# Shaping a helical minibinder against a poppy repeat protein

The target is the pentatricopeptide repeat-containing protein At1g62680, mitochondrial-like isoform X1, from *Papaver somniferum*, possibly just one domain of it.

Target sequence: MLIHLTMYWDHYQRKRLILHSKCLVKCLRQVLNLMHIHLSGLCTTGRVGLAIALKNKMGKWNCSPNVVSYSAIIDALCKGGLVEEALVLFSEMLRDSSVVPNVVVYNSLINGLCNSGRLCETKKLLDEMAKRRIYADQITYNSIIHGHCHQLQHIN

Starting design: NETERKIKKIKKIRKKARILHQLYNILKILLKKTKSESRKKVLKSFISEIRKDIQSLKEQLAKLEQ

Co-folded model of the target and the binder:
Amino acid sequence: MLIHLTMYWDHYQRKRLILHSKCLVKCLRQVLNLMHIHLSGLCTTGRVGLAIALKNKMGKWNCSPNVVSYSAIIDALCKGGLVEEALVLFSEMLRDSSVVPNVVVYNSLINGLCNSGRLCETKKLLDEMAKRRIYADQITYNSIIHGHCHQLQHIN
Amino acid sequence: NETERKIKKIKKIRKKARILHQLYNILKILLKKTKSESRKKVLKSFISEIRKDIQSLKEQLAKLEQ
Repeated sequence: MLIHLTMYWDHYQRKRLILHSKCLVKCLRQVLNLMHIHLSGLCTTGRVGLAIALKNKMGKWNCSPNVVSYSAIIDALCKGGLVEEALVLFSEMLRDSSVVPNVVVYNSLINGLCNSGRLCETKKLLDEMAKRRIYADQITYNSIIHGHCHQLQHIN
Repeated sequence: NETERKIKKIKKIRKKARILHQLYNILKILLKKTKSESRKKVLKSFISEIRKDIQSLKEQLAKLEQ
């Protein structure tokens, strides 16, 4: 499925040099839309490594992920216990002027940090959220409370 | 050796206190946002227990750091 999309993308880029048509531009746009959909599907099926590979290929075409795609990959990394990788991708997202993080992305990171026992870093994210006028919601507070209670239970 | 055990115990108590302080602050924020009187009562009770736990840990630290 991913290889199939890559072959179509390469095919249409080659034809851009040969064929001068509105159909080619529409096909390239549709392939980009399908790539965003596949990013979400790869994340929900636990194939986050393939999602990252597709994201990197999109970057080579000057096509950055949208907010939904960044959020899906970050959430999948956090749920897989790969919090450091999620934070690296979040830093990339912050540098991308075409996207703005939302409360959903922050909630994924906070939950990942809590489950990894990195509670001090959740405070830093709450401060960053406030600076960006992204307000914590019920999910945010429940995740932080649960994370703190969990860590208290596991101190020996 | 005993000095090493004492340092480990102090570190554990300080970690607990830090986590409890963070939880206390979060619960105080929730208390301000809560309109339900029955939920406020539960939150106030929880906050009170956390304050007691923090005070107990402070006393333990004072004895160990003498």

The starting design is a 66-residue minibinder, two helices joined by a loop, with no reliable placement on the target. All structures and outcomes here are computed, so every effect on binding is a prediction.

Each round modifies the working design, the best so far, and is compared with it. Residues numbered above 100 belong to the target; lower numbers are the binder's unless stated otherwise.

## Round 1: L23->A

L23, in helix 1, has no assignable partners while the binder's position is uncertain. Trimmed to alanine, it gives a variant that scores below the starting design and is set aside. The placement is still unresolved, so contacts cannot explain the drop.

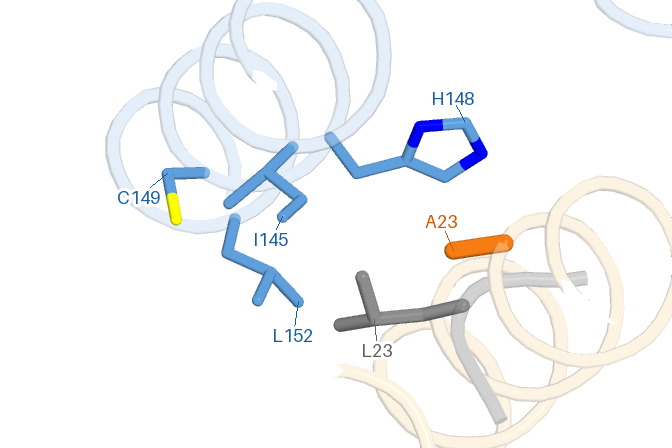
L23->A near target I145, H148, C149 and L152, with the old side chain gray, the new one orange and target residues blue. In every panel, a dashed line is a polar contact in that particular model; only those that persist from model to model count as bonds in the text.

## Round 2: K12->G and L23->F

Both positions lie in helix 1, without established contacts. The pair scores below the starting design, which stays. Again no dependable pose emerges. Glycine tends to destabilize helices and phenylalanine needs more room than leucine, so either could be responsible.

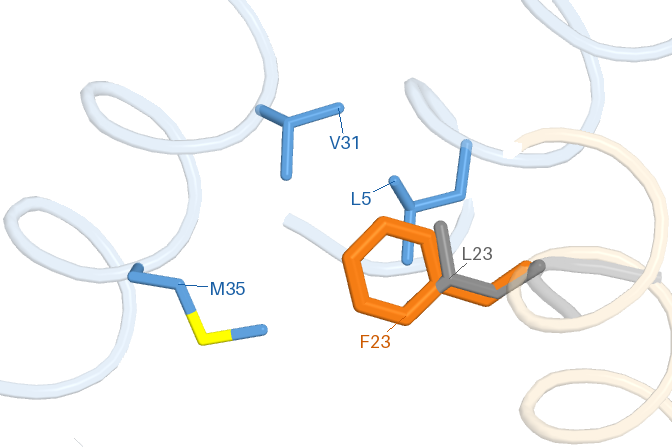
L23->F with the target's L5, V31 and M35, the old binder laid onto the new pose.

## Round 3: F46->K

This substitution replaces an aromatic residue of helix 2, with no known partner, by lysine. It scores above the starting design and becomes the working design.

The binder now has a credible pose, with K46 against target I145 and helix 1 along I144, H148, L152 and I155. Lysine plausibly suits the edge of a hydrophobic patch, since its methylene groups can cover isoleucine while its charge stays in water.

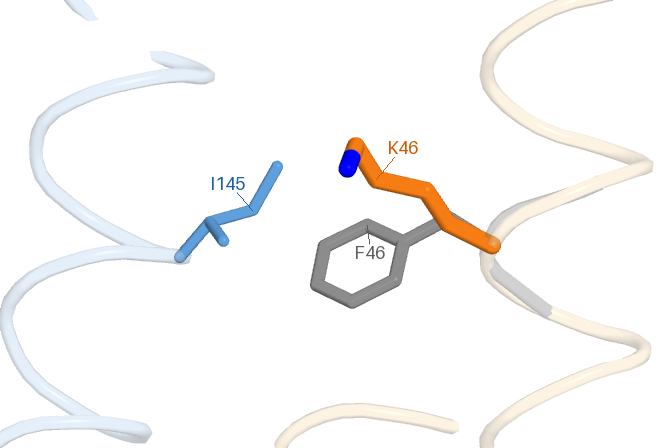
F46->K beside target I145, with the old binder laid onto the new pose.

## Round 4: K35->R

K35 sits in the loop and makes no consistent target contact. With arginine there, the variant scores about level with the working design and is not kept. R35 finds no steady partner either, as might be expected of a like-for-like swap in solvent. Elsewhere, L27 gains contact with I145 and K33 leaves A130.

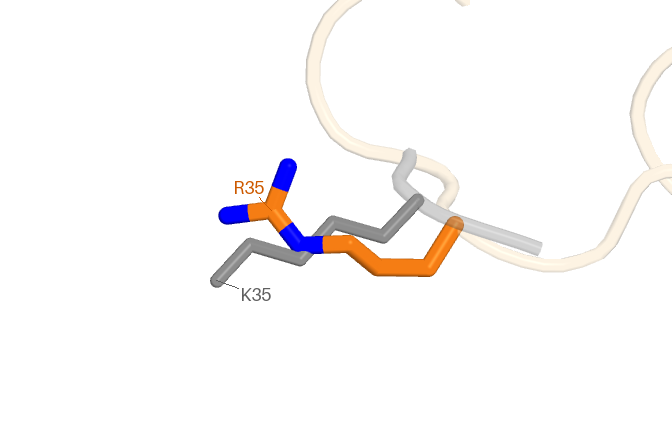
K35->R, with no target residue close enough to draw.

## Round 5: K15->S and L23->E

In helix 1, K15 rests on target I155, and L23 on I144 and H148. The double substitution scores far below the working design and is discarded.

The binder no longer has a trustworthy placement. Burying glutamate's charge against a largely nonpolar surface is a likely cause, though serine also removes the long chain that covered I155.

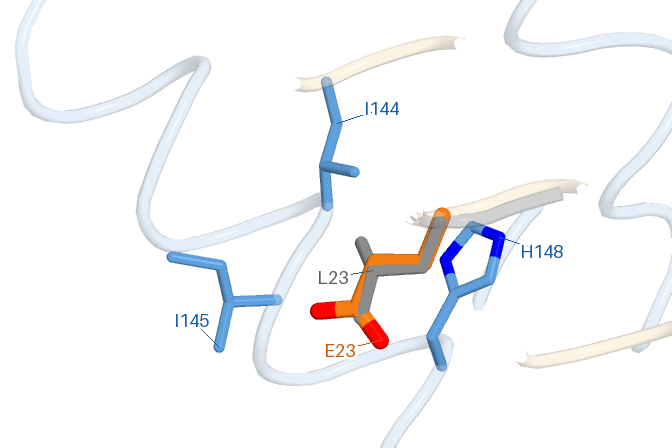
L23->E near target I144, I145 and H148, with the variant laid onto the earlier design's pose.

## Round 6: I19->L and L23->F

I19 nestles among target L119, H148, Q151 and L152, one turn from L23 on I144 and H148. Both replacements are hydrophobic. Together they score far below the working design, which stands.

The defined pose disappears, suggesting that shape matters here as well as hydrophobicity. Phenylalanine at 23 has now featured in two declines, but never alone, so leucine at 19 may share the blame.

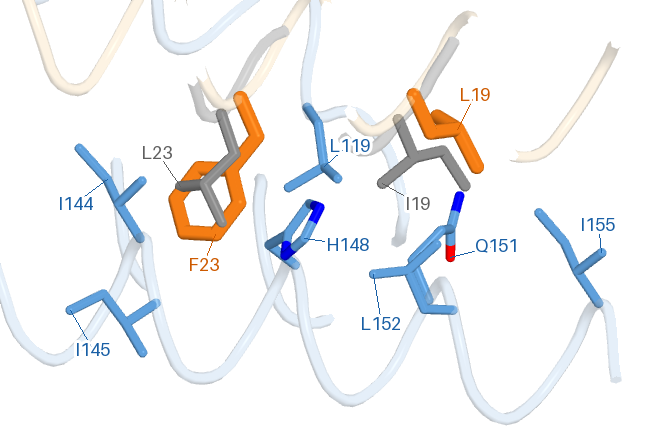
I19->L and L23->F among target L119, I144, I145, H148, Q151, L152 and I155.

## Round 7: I29->V

I29, late in helix 1, only grazes target K123. Shortening it to valine scores roughly even with the working design, so isoleucine stays.

V29 brushes Y141 instead. L27 picks up I145 and R39 hydrogen-bonds to Q138, while the I19–Q151, K33–A130 and K46–I145 contacts lapse. So marginal a side chain probably has little to lose with one methyl group.

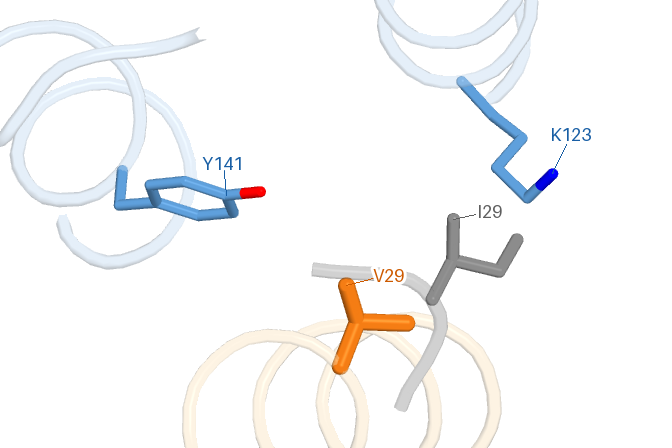
I29->V with target K123 and Y141.

## Round 8: K16->R and Q22->F

In helix 1, K16 lies across target L152 and I155 and hydrogen-bonds to N156. Q22 lightly touches L119, C120 and H148. This variant scores below the working design and is dropped.

R16 keeps the packing but bonds to the L152 backbone instead, and F22 presses on K123, I144 and H148. The binder shifts: L23 reaches I145, and I26 and I29 reach Y141, but K12 leaves I155, K33 leaves A130 and T34 loses its hydrogen bond to Y141. The bulky ring may push the helix out of position, although arginine could also contribute.

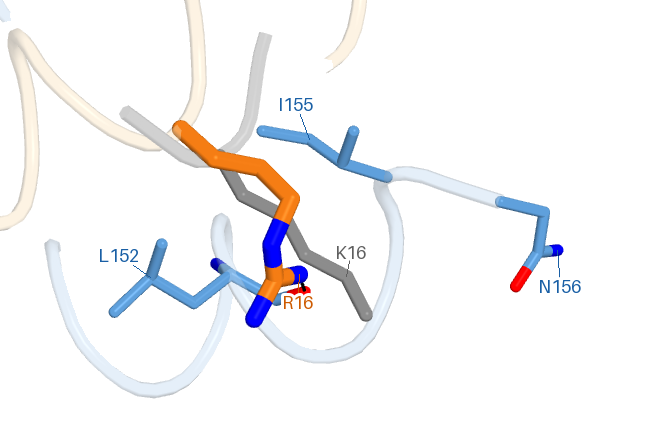
K16->R beside target L152, I155 and N156.

## Round 9: Q22->S

Q22, still in glancing contact with L119, C120 and H148, now changes alone. Serine scores above the working design and is carried forward.

S22 makes a hydrogen bond to target H148. A short polar side chain seems to fit this spot, placing its hydroxyl by the imidazole ring without glutamine's bulk or flexibility.

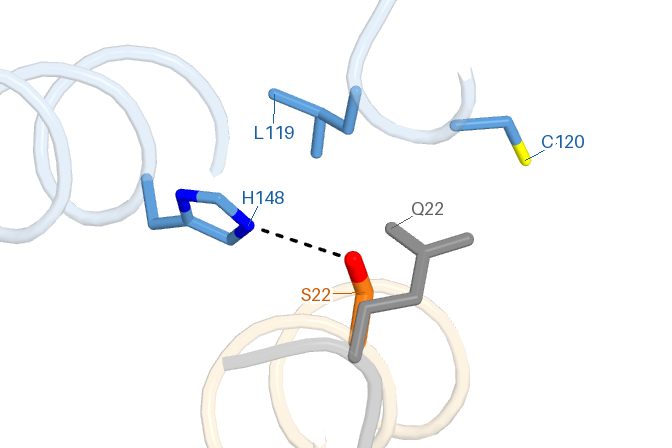
Q22->S with target L119, C120 and H148.

## Round 10: K35->R

Loop residue K35, which still lacks a regular partner, is exchanged in the S22 background. The result scores on a par with the working design, and lysine remains. Arginine also stays clear of the target, which probably accounts for the tie.

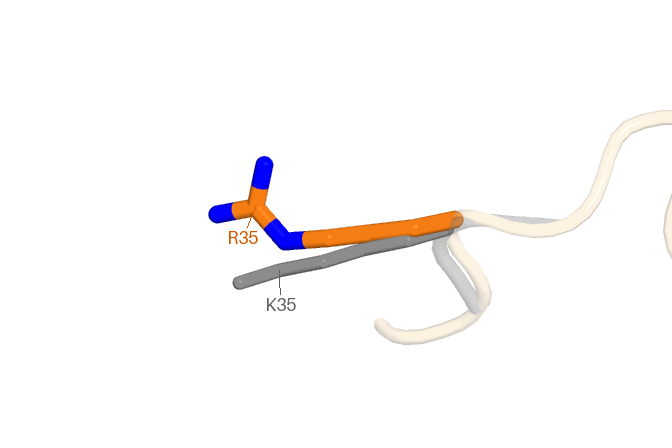
K35->R with the old binder laid onto the new pose and no target residue close enough to draw.

## Round 11: I29->Y and V42->Q

I29 now leans on target K123, while V42, in helix 2, has no lasting contact. The combination scores above the working design and replaces it.

Y29 keeps the K123 contact and hydrogen-bonds to D127, whereas Q42 just reaches Q138. Tyrosine offers a ring for the lysine's stem and a hydroxyl for the aspartate, which is an appealing explanation, but neither substitution is tested alone.

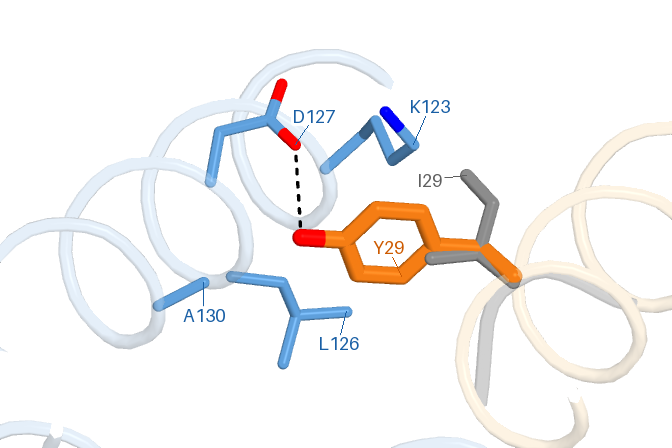
I29->Y with target K123, L126, D127 and A130.

## Round 12: I26->M, Y29->I and K33->N

Along helix 1, I26 touches target I144, Y29 engages K123 and D127, and K33 currently has no steady partner. The three substitutions together score above the working design, and all are adopted.

M26 extends among L119, T122, K123, L126, I144 and H148, where a flexible, unbranched chain can plausibly fill space that isoleucine cannot reach. I29 gives up the D127 bond and lies on K123 and L126. N33 meets a target loop, packing against A130 and Y135, hydrogen-bonding to the I134 backbone and forming a backbone-to-backbone bond with A136.

L27 and Q42 also settle on Y141, and K35 on Y135, while the I19–L119, L20–L152 and L30–L126 contacts go. M26 and N33 look like the main contributors, but the credit belongs to the set.

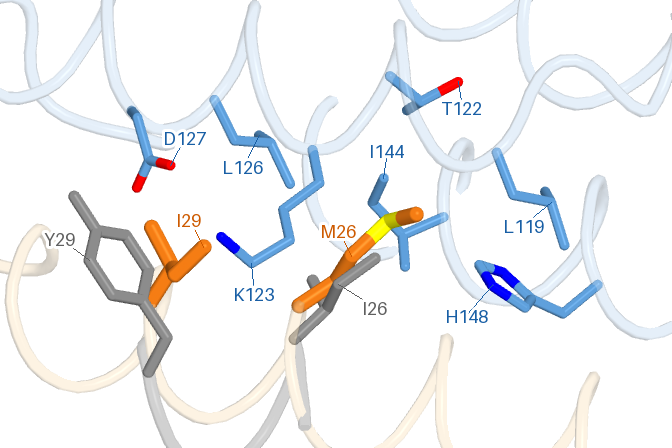
I26->M and Y29->I among target L119, T122, K123, L126, D127, I144 and H148.

## Round 13: K15->Q and L43->T

K15 covers target I155, and L43, in helix 2, rests on Y141. The pair scores much the same as the working design and is not retained. Q15 still covers I155, while T43 scarcely reaches Y141. Apparently neither the charge at 15 nor full packing at 43 is essential.

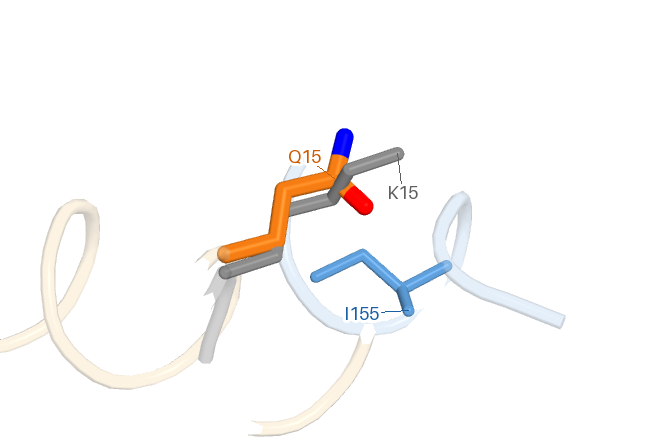
K15->Q beside target I155.

## Round 14: K35->R

This time K35 starts with a partner, target Y135. Arginine scores about even with the working design, which is unchanged. R35 lies on the same tyrosine, and either long cationic side chain seems able to serve against the ring.

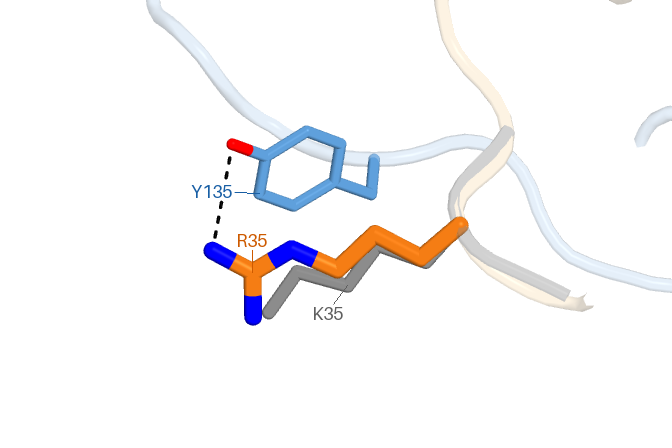
K35->R beside target Y135.

## Round 15: S22->V, I29->E and N33->V

S22 hydrogen-bonds to target H148, I29 lies on K123 and L126, and N33 engages A130 and the I134–A136 loop. The variant scores far below the working design and is rejected.

V22 touches H148 but has no hydroxyl to bond with it. The pose moves, bringing E29 onto Y141 and V33 onto Q138 and Y141, with a backbone hydrogen bond to Q138. M26 gains Y141 and I145; L23 gains C149 but loses I144 and its backbone bond to H148; K12 leaves N156. Losing polar anchors while putting a charge beside L126 may dislodge the helix, though the effects cannot be separated.

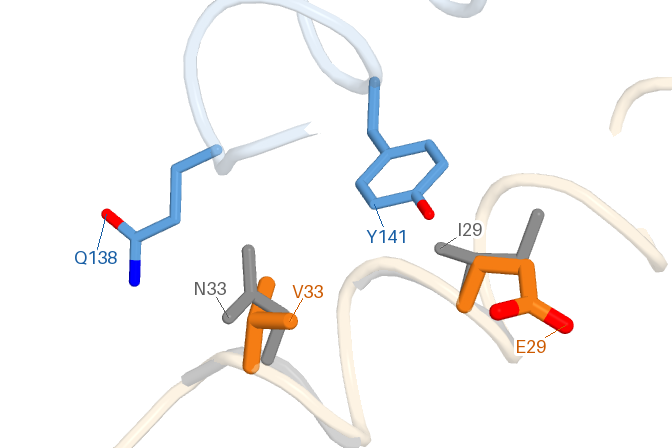
N33->V and I29->E with target Q138 and Y141, the old binder laid onto the new pose.

## Round 16: K12->I, L30->I and R39->L

In helix 1, K12 contacts target I155 and N156, and L30 contacts T140, Y141 and I144. R39, in helix 2, lies against D137 and Q138. The variant scores level with the working design and is not taken up.

I12 keeps the same partners, I30 trades Y141 for L126 and A136, and L39 adds Y141. New hydrogen bonds join T34 to the A136 backbone and Q42 to Q138. These extra contacts bring no net predicted benefit, perhaps because gains and losses offset each other.

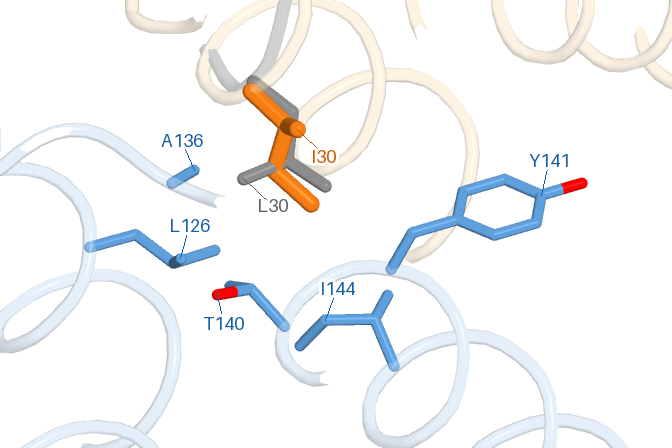
L30->I among target L126, A136, T140, Y141 and I144.

## Round 17: I19->V

I19 sits against target H148, Q151, L152 and I155. Valine scores about the same as the working design, and isoleucine is retained. V19 loses I155 but keeps the rest, and L23 slips off I144. Valine shares isoleucine's branching at the beta carbon, which may preserve enough of the fit.

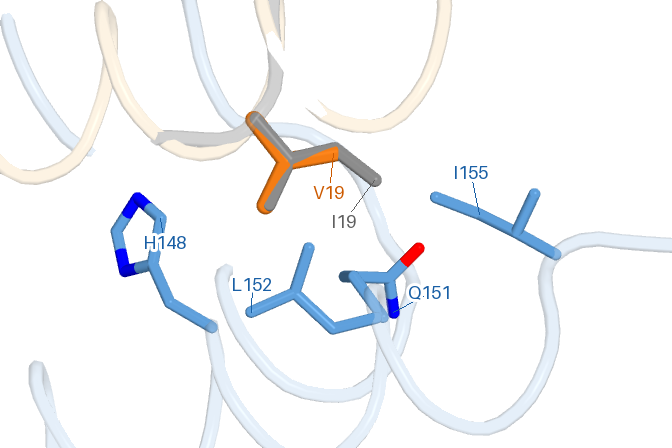
I19->V with target H148, Q151, L152 and I155.

## What this target wants from a binder

The best design overall comes from round 12 and carries Q22->S, I26->M, K33->N, V42->Q and F46->K. It scores far above the start and has a confidently predicted interface.

Final design: NETERKIKKIKKIRKKARILHSLYNMLKILLKNTKSESRKKQLKSKISEIRKDIQSLKEQLAKLEQ

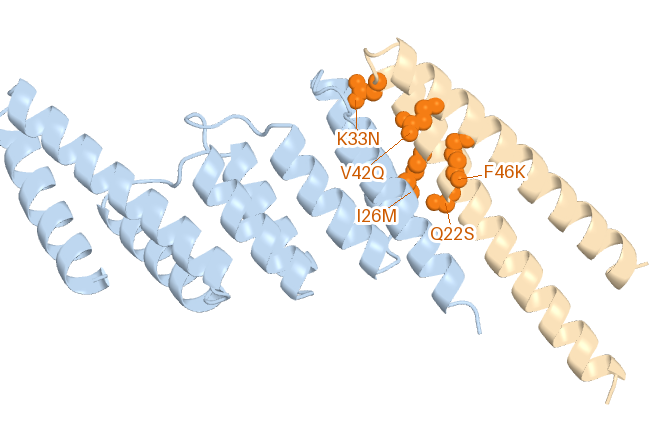
The final complex, with the target pale blue, the binder pale orange and side chains that differ from the start as orange spheres.

The predictions favor a hydrophobic stripe along helix 1. It has isoleucine or valine at 19 against H148, Q151 and L152, leucine at 23 on I144, I145 and H148, and methionine at 26 reaching toward L119 and L126. Aliphatic residues at 27, 29 and 30 cover Y141, L126 and their neighbors. Beside the stripe, the favored design has a small hydroxyl at 22 for H148 and asparagine at 33 for the target's loop backbone. The evidence for S22 is direct, whereas M26 and N33 are supported only as a group.

At the edges, the models favor lysine over phenylalanine at 46, against I145, while K16 covers L152 and I155. Positions 12, 15, 35, 39 and 43 appear more forgiving.

The main thing to avoid is disturbing L23, since every variant that replaces it scores lower, though only alanine is tested alone. Hydrophobic residues at 22, glutamate at 29 and valine at 33 are also suspect, with the caveat that each appears alongside other substitutions. Extra contacts alone do not raise predicted binding, and both variants that add them while shifting an established pose score lower.